# Substitutions in a nanobody modelled against a Nocardioidaceae acyltransferase

The target was a phospholipid/glycerol acyltransferase domain-containing protein from Nocardioidaceae.

Target sequence: MTAAPHLRDPGEDLLEVPRTALLARGRPAAQRLVRSWWDLELHGAEHLPATGGVVVAANHVGWLDGPLLATCAPRPVHVLTKQEMFVGPLGSLLTAAGQVPIDRYAVDRRALDVARRALEQDQVVGVFPEGVRGSGDMATSRPGAAYLALVTGVPVVPVSFLGTRAPGGHADSLPPRGSRLVMTLGAPLRLGRREWPRTQAEVAGAAARVTAAIVETTRQAERTTGLRLPGPLGPTPRTDDTK

Starting nanobody, numbered sequentially along the chain: EVQLVESGGGLVQPGGSLRLSCAASGFDFGKKSMYWVRQAPGKGLEWVATINRDGSQKYYVDSVKGRFTISRDNAKKSLYLQMNSLRAEDTAVYYCARYGGYDTDSSTRGYSYFYRGQGTLVTVSS

The predicted pose of the binder on its target:
Amino acid sequence: MTAAPHLRDPGEDLLEVPRTALLARGRPAAQRLVRSWWDLELHGAEHLPATGGVVVAANHVGWLDGPLLATCAPRPVHVLTKQEMFVGPLGSLLTAAGQVPIDRYAVDRRALDVARRALEQDQVVGVFPEGVRGSGDMATSRPGAAYLALVTGVPVVPVSFLGTRAPGGHADSLPPRGSRLVMTLGAPLRLGRREWPRTQAEVAGAAARVTAAIVETTRQAERTTGLRLPGPLGPTPRTDDTK
Amino acid sequence: EVQLVESGGGLVQPGGSLRLSCAASGFDFGKKSMYWVRQAPGKGLEWVATINRDGSQKYYVDSVKGRFTISRDNAKKSLYLQMNSLRAEDTAVYYCARYGGYDTDSSTRGYSYFYRGQGTLVTVSS
């Protein structure tokens, strides 16, 4: 029994709900484009539940990880995407494709509330717990994916990206044409729904379980595909004003 | 229809060599990464080697590095595995395999799958 089950911000009803239909209709074209340039493999597609809200939580090694997660997973995915990407024509495209802007350097309650609403509407929300691109080994992670799972009770599917950045490549580099890209979906994690209040220890424990699942999914993918994590980011070019 | 036909297996003494071949048809072979996997008696499938579509990237499980070489000939739509310095633990049925995709329009499920052939038996024994 909850004493305060519906605490909502006064502006909650003004938030836009991500558009799934436009994302779903555009995915075949996006998938054809990706497969025309790279050799994409999706392993473990059976691990993504066919219905219901799902958090997909992925390591982050290359620029393509977001686009691949959003368009090439078995269901449309609304990715929490750094707000700096939402400018100009790209910004219009990301918004139309139902991607969710987020401030990755602070607690972004608005973005998390939009994500929570999408999950409650049986949509899939994508999160990169590392927050930034890097080695992809989950050395650091943030609790957003765990938080969303605990609030909604939806499963978390761990995701591993391999091949989306060459060793020594910088954060914005693309792998060579024809490169093998592997997106692997691991077994779903069910953290259970947790009513408010949630302790810091409970959220931290859930986040550690999500991190461990992504690490294990990555290890399994390395064993079965032969690809390896790319190691540290290479030097950023002198004109590093976009990402 | 995707078809993969392995050949070249047989009985060989430890330290010997074999060259496996895989004839592919029914798909654009030159646009797909290819795999060799094996299954030892009573064991599960084990990944052995992978080659990307133009052959520029090749990967091996640690137990075969330096002994096995994967290669492909896109004009002949053929995949190869040169196996040197064979050991008893290399005894297995060897399959060539190709990522098939996943079923996105099944009424309730999507599954990732691979195509493979019937396999070719390699026996390494004194």
């Amino acid at each position: 029994m909850t004493a305060a089950p519906h605490l909502r911000d006064p502006g909650e009803d003004l938030l836009e709900v991500p558009r799934t239909a436009l994302l779903a209709r555009g995915r075949p074209a996006a998938q054809r484009l990706v497969r025309s340039w790279w050799d994409l493999e999706l392993h473990g597609a059976e691990h993504l539940p066919a219905t219901g809200g799902v958090v997909v939580a992925a390591n982050h090694v290359g620029w393509l990880d977001g686009p691949l997660l959003a368009t090439c997973a078995p269901r449309p995915v609304h990715v929490l995407t750094k707000q700096e990407m939402f400018v100009g024509p790209l910004g219009s495209l990301l918004t139309a494709a139902g991607q969710v802007p987020i401030d990755r350097y602070a607690v972004d309650r608005r973005a998390l509330d939009v994500a929570r609403r999408a999950l409650e509407q049986d949509q899939v929300v994508g999160v990169f717990p590392e927050g930034v691109r890097g080695s992809g080994d989950m050395a650091t992670s943030r609790p957003g994916a765990a938080y969303l799972a605990l609030v909604t009770g939806v499963p978390v599917v761990p995701v591993s990206f391999l091949g989306t950045r060459a060793p020594g490549g910088h954060a914005d580099s693309l792998p060579p044409r024809g490169s093998r890209l592997v997106m692997t979906l691991g077994a779903p994690l069910r953290l259970g729904r947790r009513e408010w209040p949630r302790t810091q220890a409970e959220v931290a424990g859930a986040a550690a379980r999500v991190t461990a699942a992504i690490v294990e999914t990555t290890r399994q993918a390395e064993r079965t595909t032969g690809l390896r994590l790319p190691g540290p980011l290479g030097p950023t070019p002198r004109t590093d004003d976009t990402k | 229809e995707v078809q993969l036909v392995e050949s070249g297996g047989g009985l060989v003494q430890p330290g010997g060599s074999l060259r496996l071949s895989c004839a592919a048809s029914g798909f654009d072979f030159g646009k797909k990464s290819m795999y060799w996997v094996r299954q030892a008696p009573g064991k599960g499938l084990e990944w052995v080697a992978t080659i990307n579509r133009d052959g520029s990237q090749k990967y091996y499980v640690d137990s075969v590095k330096g002994r096995f070489t994967i290669s492909r000939d896109n004009a002949k739509k053929s995949l190869y595995l040169q196996m040197n310095s064979l050991r008893a633990e290399d005894t297995a049925v060897y399959y060539c395999a190709r990522y098939g995709g996943y079923d996105t329009d099944s009424s309730t499920r999507g599954y990732s799958y691979f195509y493979r052939g019937q396999g070719t038996l390699v026996t390494v024994s004194s």

All structures and binding outcomes described here were predicted by computation, and none was measured.

(1) The starting design served as the first template, meaning the best design so far. F114Y added a hydroxyl to a CDR3 ring that rested against target H43. Predicted binding came out weaker than for the template, and F114 was kept. The mutant could not be placed reliably on the target, so its contacts offered no explanation.

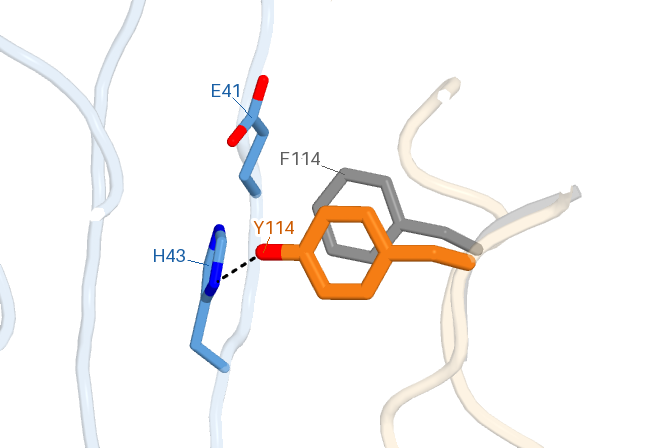
F114Y near target E41 and H43, with the old side chain in gray, the new one in orange and target residues in blue. Throughout, dashed lines are the polar contacts of just the one model drawn; the text counts only contacts that most of the models share.

(2) G110H/F114N replaced a CDR3 glycine that grazed target A45 and E46, along with the ring against H43. This mutant was predicted to bind less tightly than the template and was set aside. No dependable complex emerged. Losing the aromatic contact may have mattered, but neither substitution was tested alone.

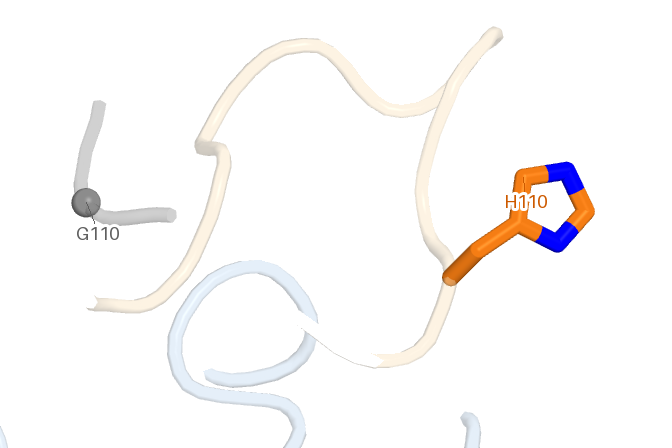
G110H, overlaid on the template's pose, with no target residue near enough to draw.

(3) G110Y/Y111H changed the same glycine and its neighbour, a tyrosine lying against target E46. The mutant was predicted to bind far more tightly and became the template. Y110 lay against target A45, L48, A50, P74 and R75, whereas H111 only brushed A45 and E46. The new ring probably supplied the gain by covering a largely nonpolar patch that glycine could not fill, although its effect was not isolated. Elsewhere, binder K65 came near the like-charged target R228.

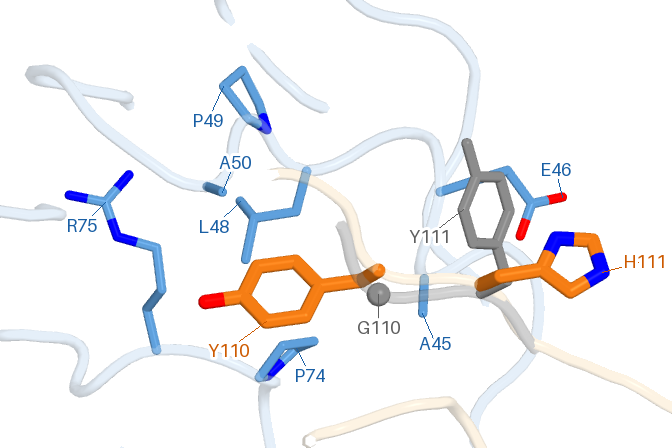
G110Y/Y111H with target A45, E46, L48, P49, A50, P74 and R75.

(4) K32L removed a CDR1 lysine that made only slight contact with target D39. The prediction was greatly impaired binding, and K32 was retained. No reliable binding geometry was found. Attraction between lysine and aspartate can act without close packing, and leucine may have forfeited it.

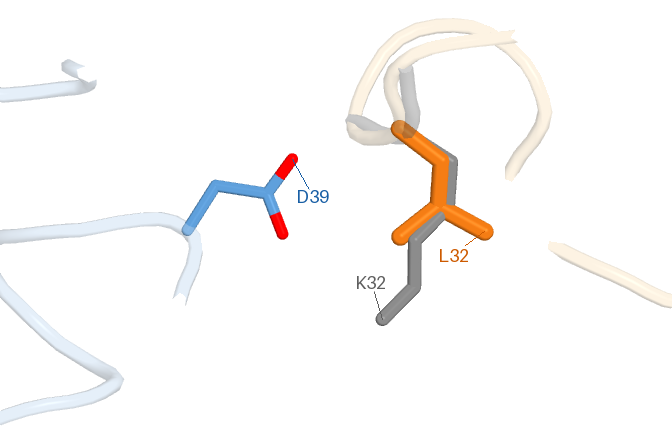
K32L, overlaid on the template's pose, beside target D39.

(5) S33N/Y102G altered a CDR1 serine that hydrogen-bonded to target D39 through both backbone and side chain, and a CDR3 tyrosine that contacted target L42, A45 and P74. The mutant was expected to bind much more weakly, so the template stood. Its position on the target was uncertain. Asparagine may have fitted the serine's site poorly, or glycine may have cost packing and loosened the loop.

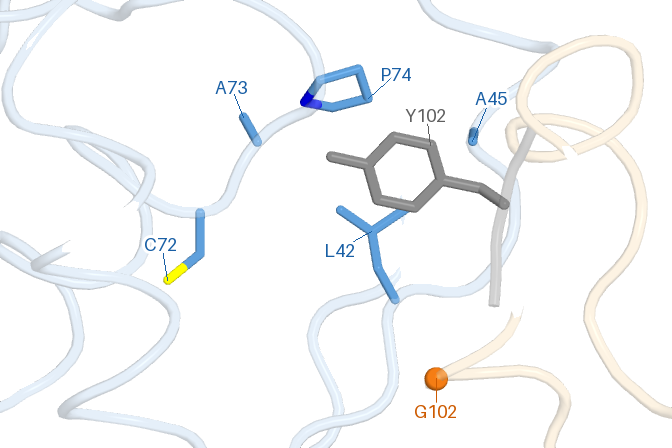
Y102G, overlaid on the template's pose, with target L42, A45, C72, A73 and P74.

(6) Y110R/F114W exchanged the tyrosine covering target A45, L48, A50, P74 and R75, and enlarged the ring against H43. Modelled binding came out weaker, and neither substitution was kept. R110 made a backbone-to-backbone hydrogen bond with target E46 but packed only against P74. W114 still met H43, and binder H111 settled against E46. Reduced coverage of the nonpolar patch was a plausible cause, though tryptophan could also have contributed.

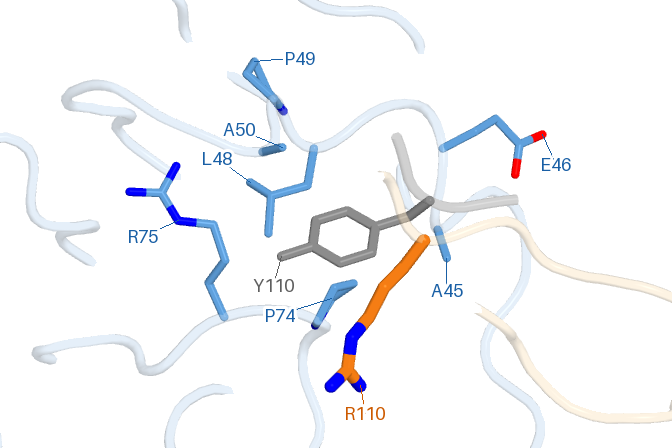
Y110R with target A45, E46, L48, P49, A50, P74 and R75.

(7) Y110A/H111Y cut the same tyrosine back to a methyl group and restored tyrosine at 111, where histidine had skimmed target A45 and E46. This mutant was predicted to bind less tightly than the template and was dropped. A110 touched target A45 and P74 and formed a main-chain hydrogen bond with E46, but no longer packed against L48, A50 or R75. Y111 remained peripheral, suggesting that the loss arose mainly at 110.

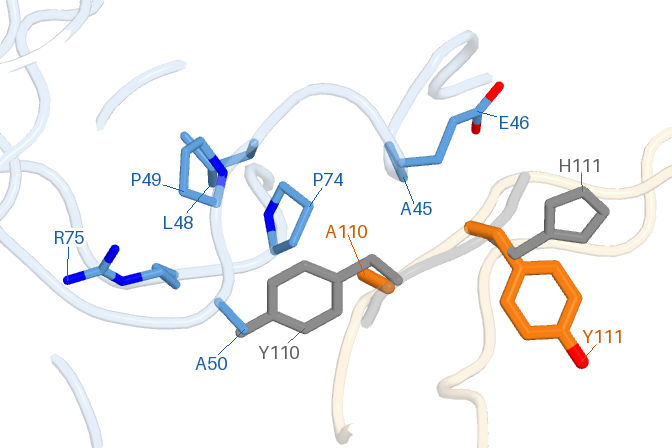
Y110A/H111Y with target A45, E46, L48, P49, A50, P74 and R75.

(8) T108G removed the side chain of a CDR3 threonine in marginal contact with target A50. Computed binding was tighter, and the mutant became the template, now carrying T108G/G110Y/Y111H. G108 touched A50 just as lightly, so the contacts did not explain the gain. Glycine may have allowed the loop a less strained conformation.

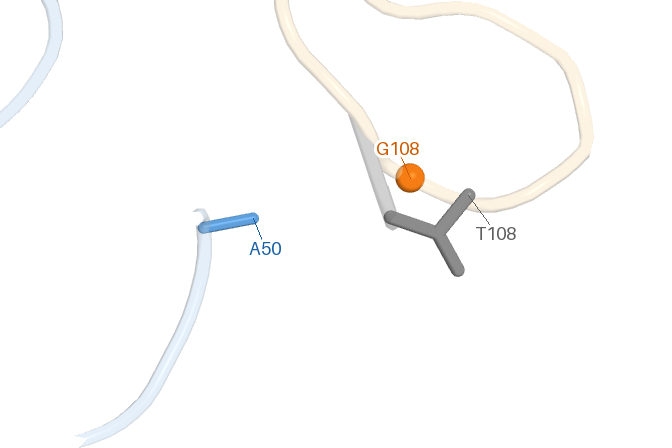
T108G beside target A50.

(9) R53S/G108F shortened a CDR2 arginine that leaned on target G178 and put a ring in place of the glycine near A50. The prediction was impaired binding, and the template was unchanged. S53 scarcely reached G178 and F108 only grazed A50, while binder Y59 gained contact with target R180. Either lost arginine packing or reduced loop freedom could have been responsible.

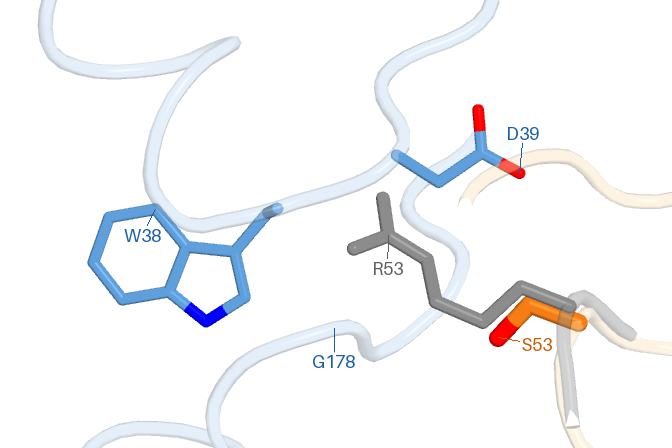
R53S with target W38, D39 and G178.

(10) R53L/S112L replaced that arginine together with a CDR3 serine. S112 had hydrogen-bonded to the backbone of target L42, G44 and A45, contacted H43, and bonded to E46 through its own backbone. The mutant was expected to bind far more weakly and was discarded. It had no well-defined placement. Leucine could not supply the serine's hydroxyl bonds, a likely cost, although the share due to R53L was unknown.

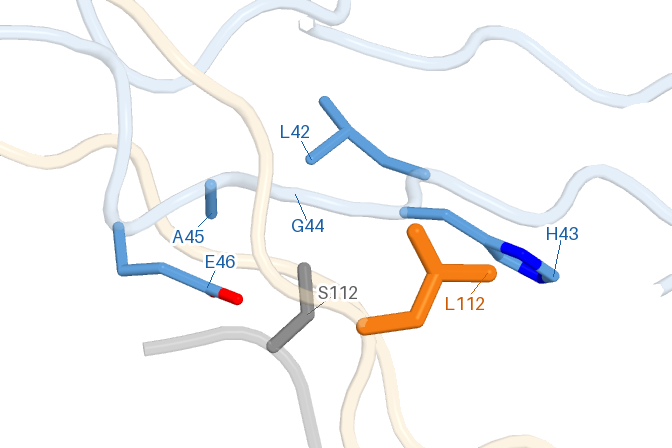
S112L, overlaid on the template's pose, with target L42, H43, G44, A45 and E46.

(11) S112F changed only the serine that bonded to this stretch of target backbone. Predicted binding came out much weaker than for the template, and S112 stayed. Again no trustworthy complex was obtained. Together with the leucine mutant, this suggested that the site needed a small hydrogen-bonding side chain and had little room for hydrophobic bulk.

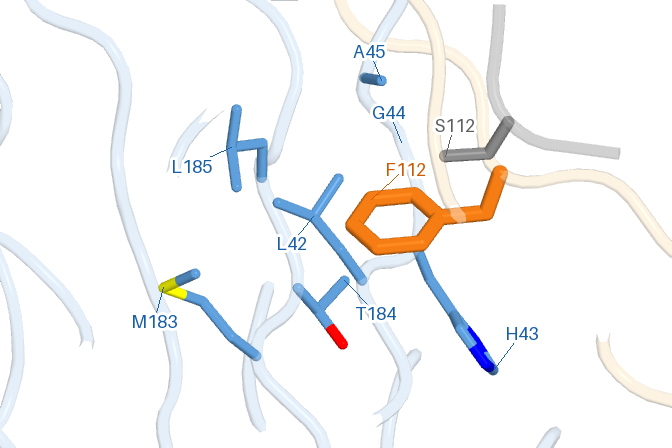
S112F, overlaid on the template's pose, with target L42 to A45 and M183 to L185.

(12) Y99Q replaced a CDR3 tyrosine that lay along target E41, L42 and H43 and hydrogen-bonded to the L42 backbone. This mutant was predicted to bind far less tightly and was not adopted. Its contacts could not be assigned with confidence. Glutamine can form hydrogen bonds, but presumably lacked the reach and flat surface that suited tyrosine to this strand.

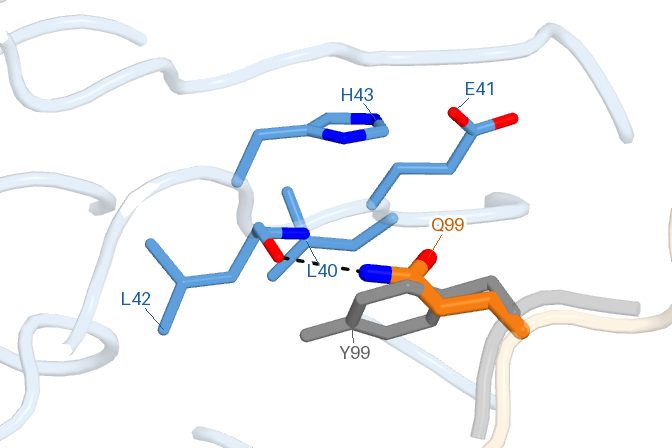
Y99Q with target L40, E41, L42 and H43.

(13) F114Y was made again, now on the template carrying T108G/G110Y/Y111H, in which phenylalanine still rested on target H43. Computed binding was looser, and F114 was kept. Y114 maintained that contact and added a hydrogen bond to H43. However, binder Y99 and S112 lost their packing against H43, and Y110 lost a main-chain hydrogen bond with target E46. The added bond apparently came at the expense of neighbouring interactions.

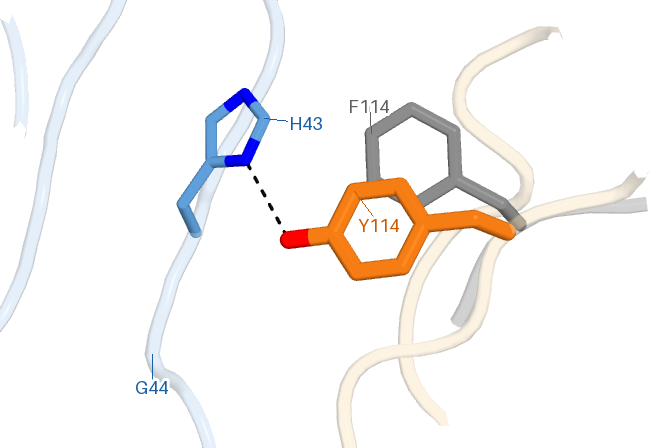
F114Y with target H43 and G44.

(14) Y102E put a carboxylate in place of the ring lying against target A45 and P74. The prediction was severely impaired binding, and Y102 was retained. E102 formed a salt bridge with target R35 and contacted L42, but gave up the packing against A45 and P74. The ion pair probably could not repay the loss of that nonpolar contact.

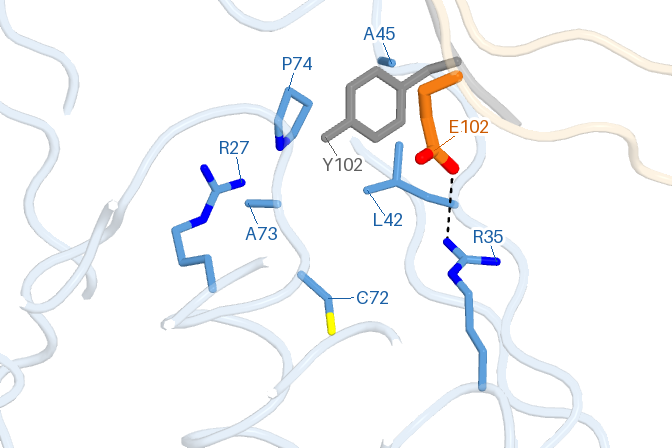
Y102E with target R27, R35, L42, A45, C72, A73 and P74.

The best design overall was the eighth mutant, carrying T108G/G110Y/Y111H. It was predicted to bind far better than the starting nanobody, and its interface was modelled with moderate confidence.

Final sequence: EVQLVESGGGLVQPGGSLRLSCAASGFDFGKKSMYWVRQAPGKGLEWVATINRDGSQKYYVDSVKGRFTISRDNAKKSLYLQMNSLRAEDTAVYYCARYGGYDTDSSGRYHSYFYRGQGTLVTVSS

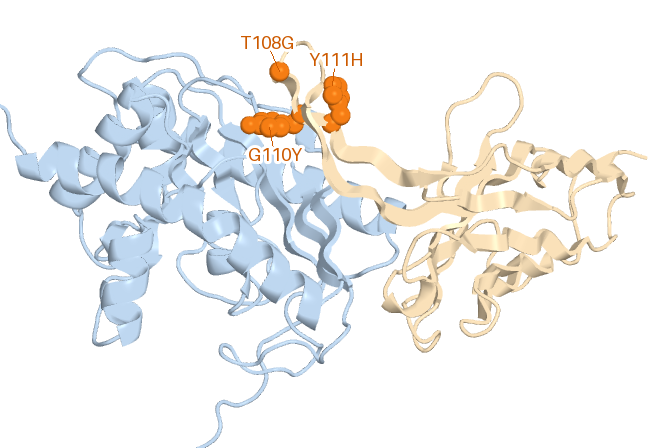
The final complex, with the target in pale blue, the binder in pale orange and side chains that differ from the start as orange spheres.

The predictions favoured a binder that followed target residues D39 to E46 with hydrogen bonds and covered the adjacent nonpolar patch with aromatic rings. Target D39 was best served by a positive charge at binder position 32, where lysine formed a salt bridge in the final model, and probably by serine at 33. The following stretch favoured tyrosine at 99, a small hydroxyl side chain at 112 and phenylalanine at 114. Tyrosines at 102 and 110 covered the patch around target A45 and P74, with glycine preferred at 108. Binder Y35, W47, T50 and Y59 also made contacts but were never varied, while 53 and 111 changed only alongside other positions.

The predictions disfavoured bulk at 112, leucine at 32, an added hydroxyl at 114 and loss of the rings at 99, 102 or 110. A new hydrogen bond or salt bridge did not improve predicted binding where existing packing was lost with it.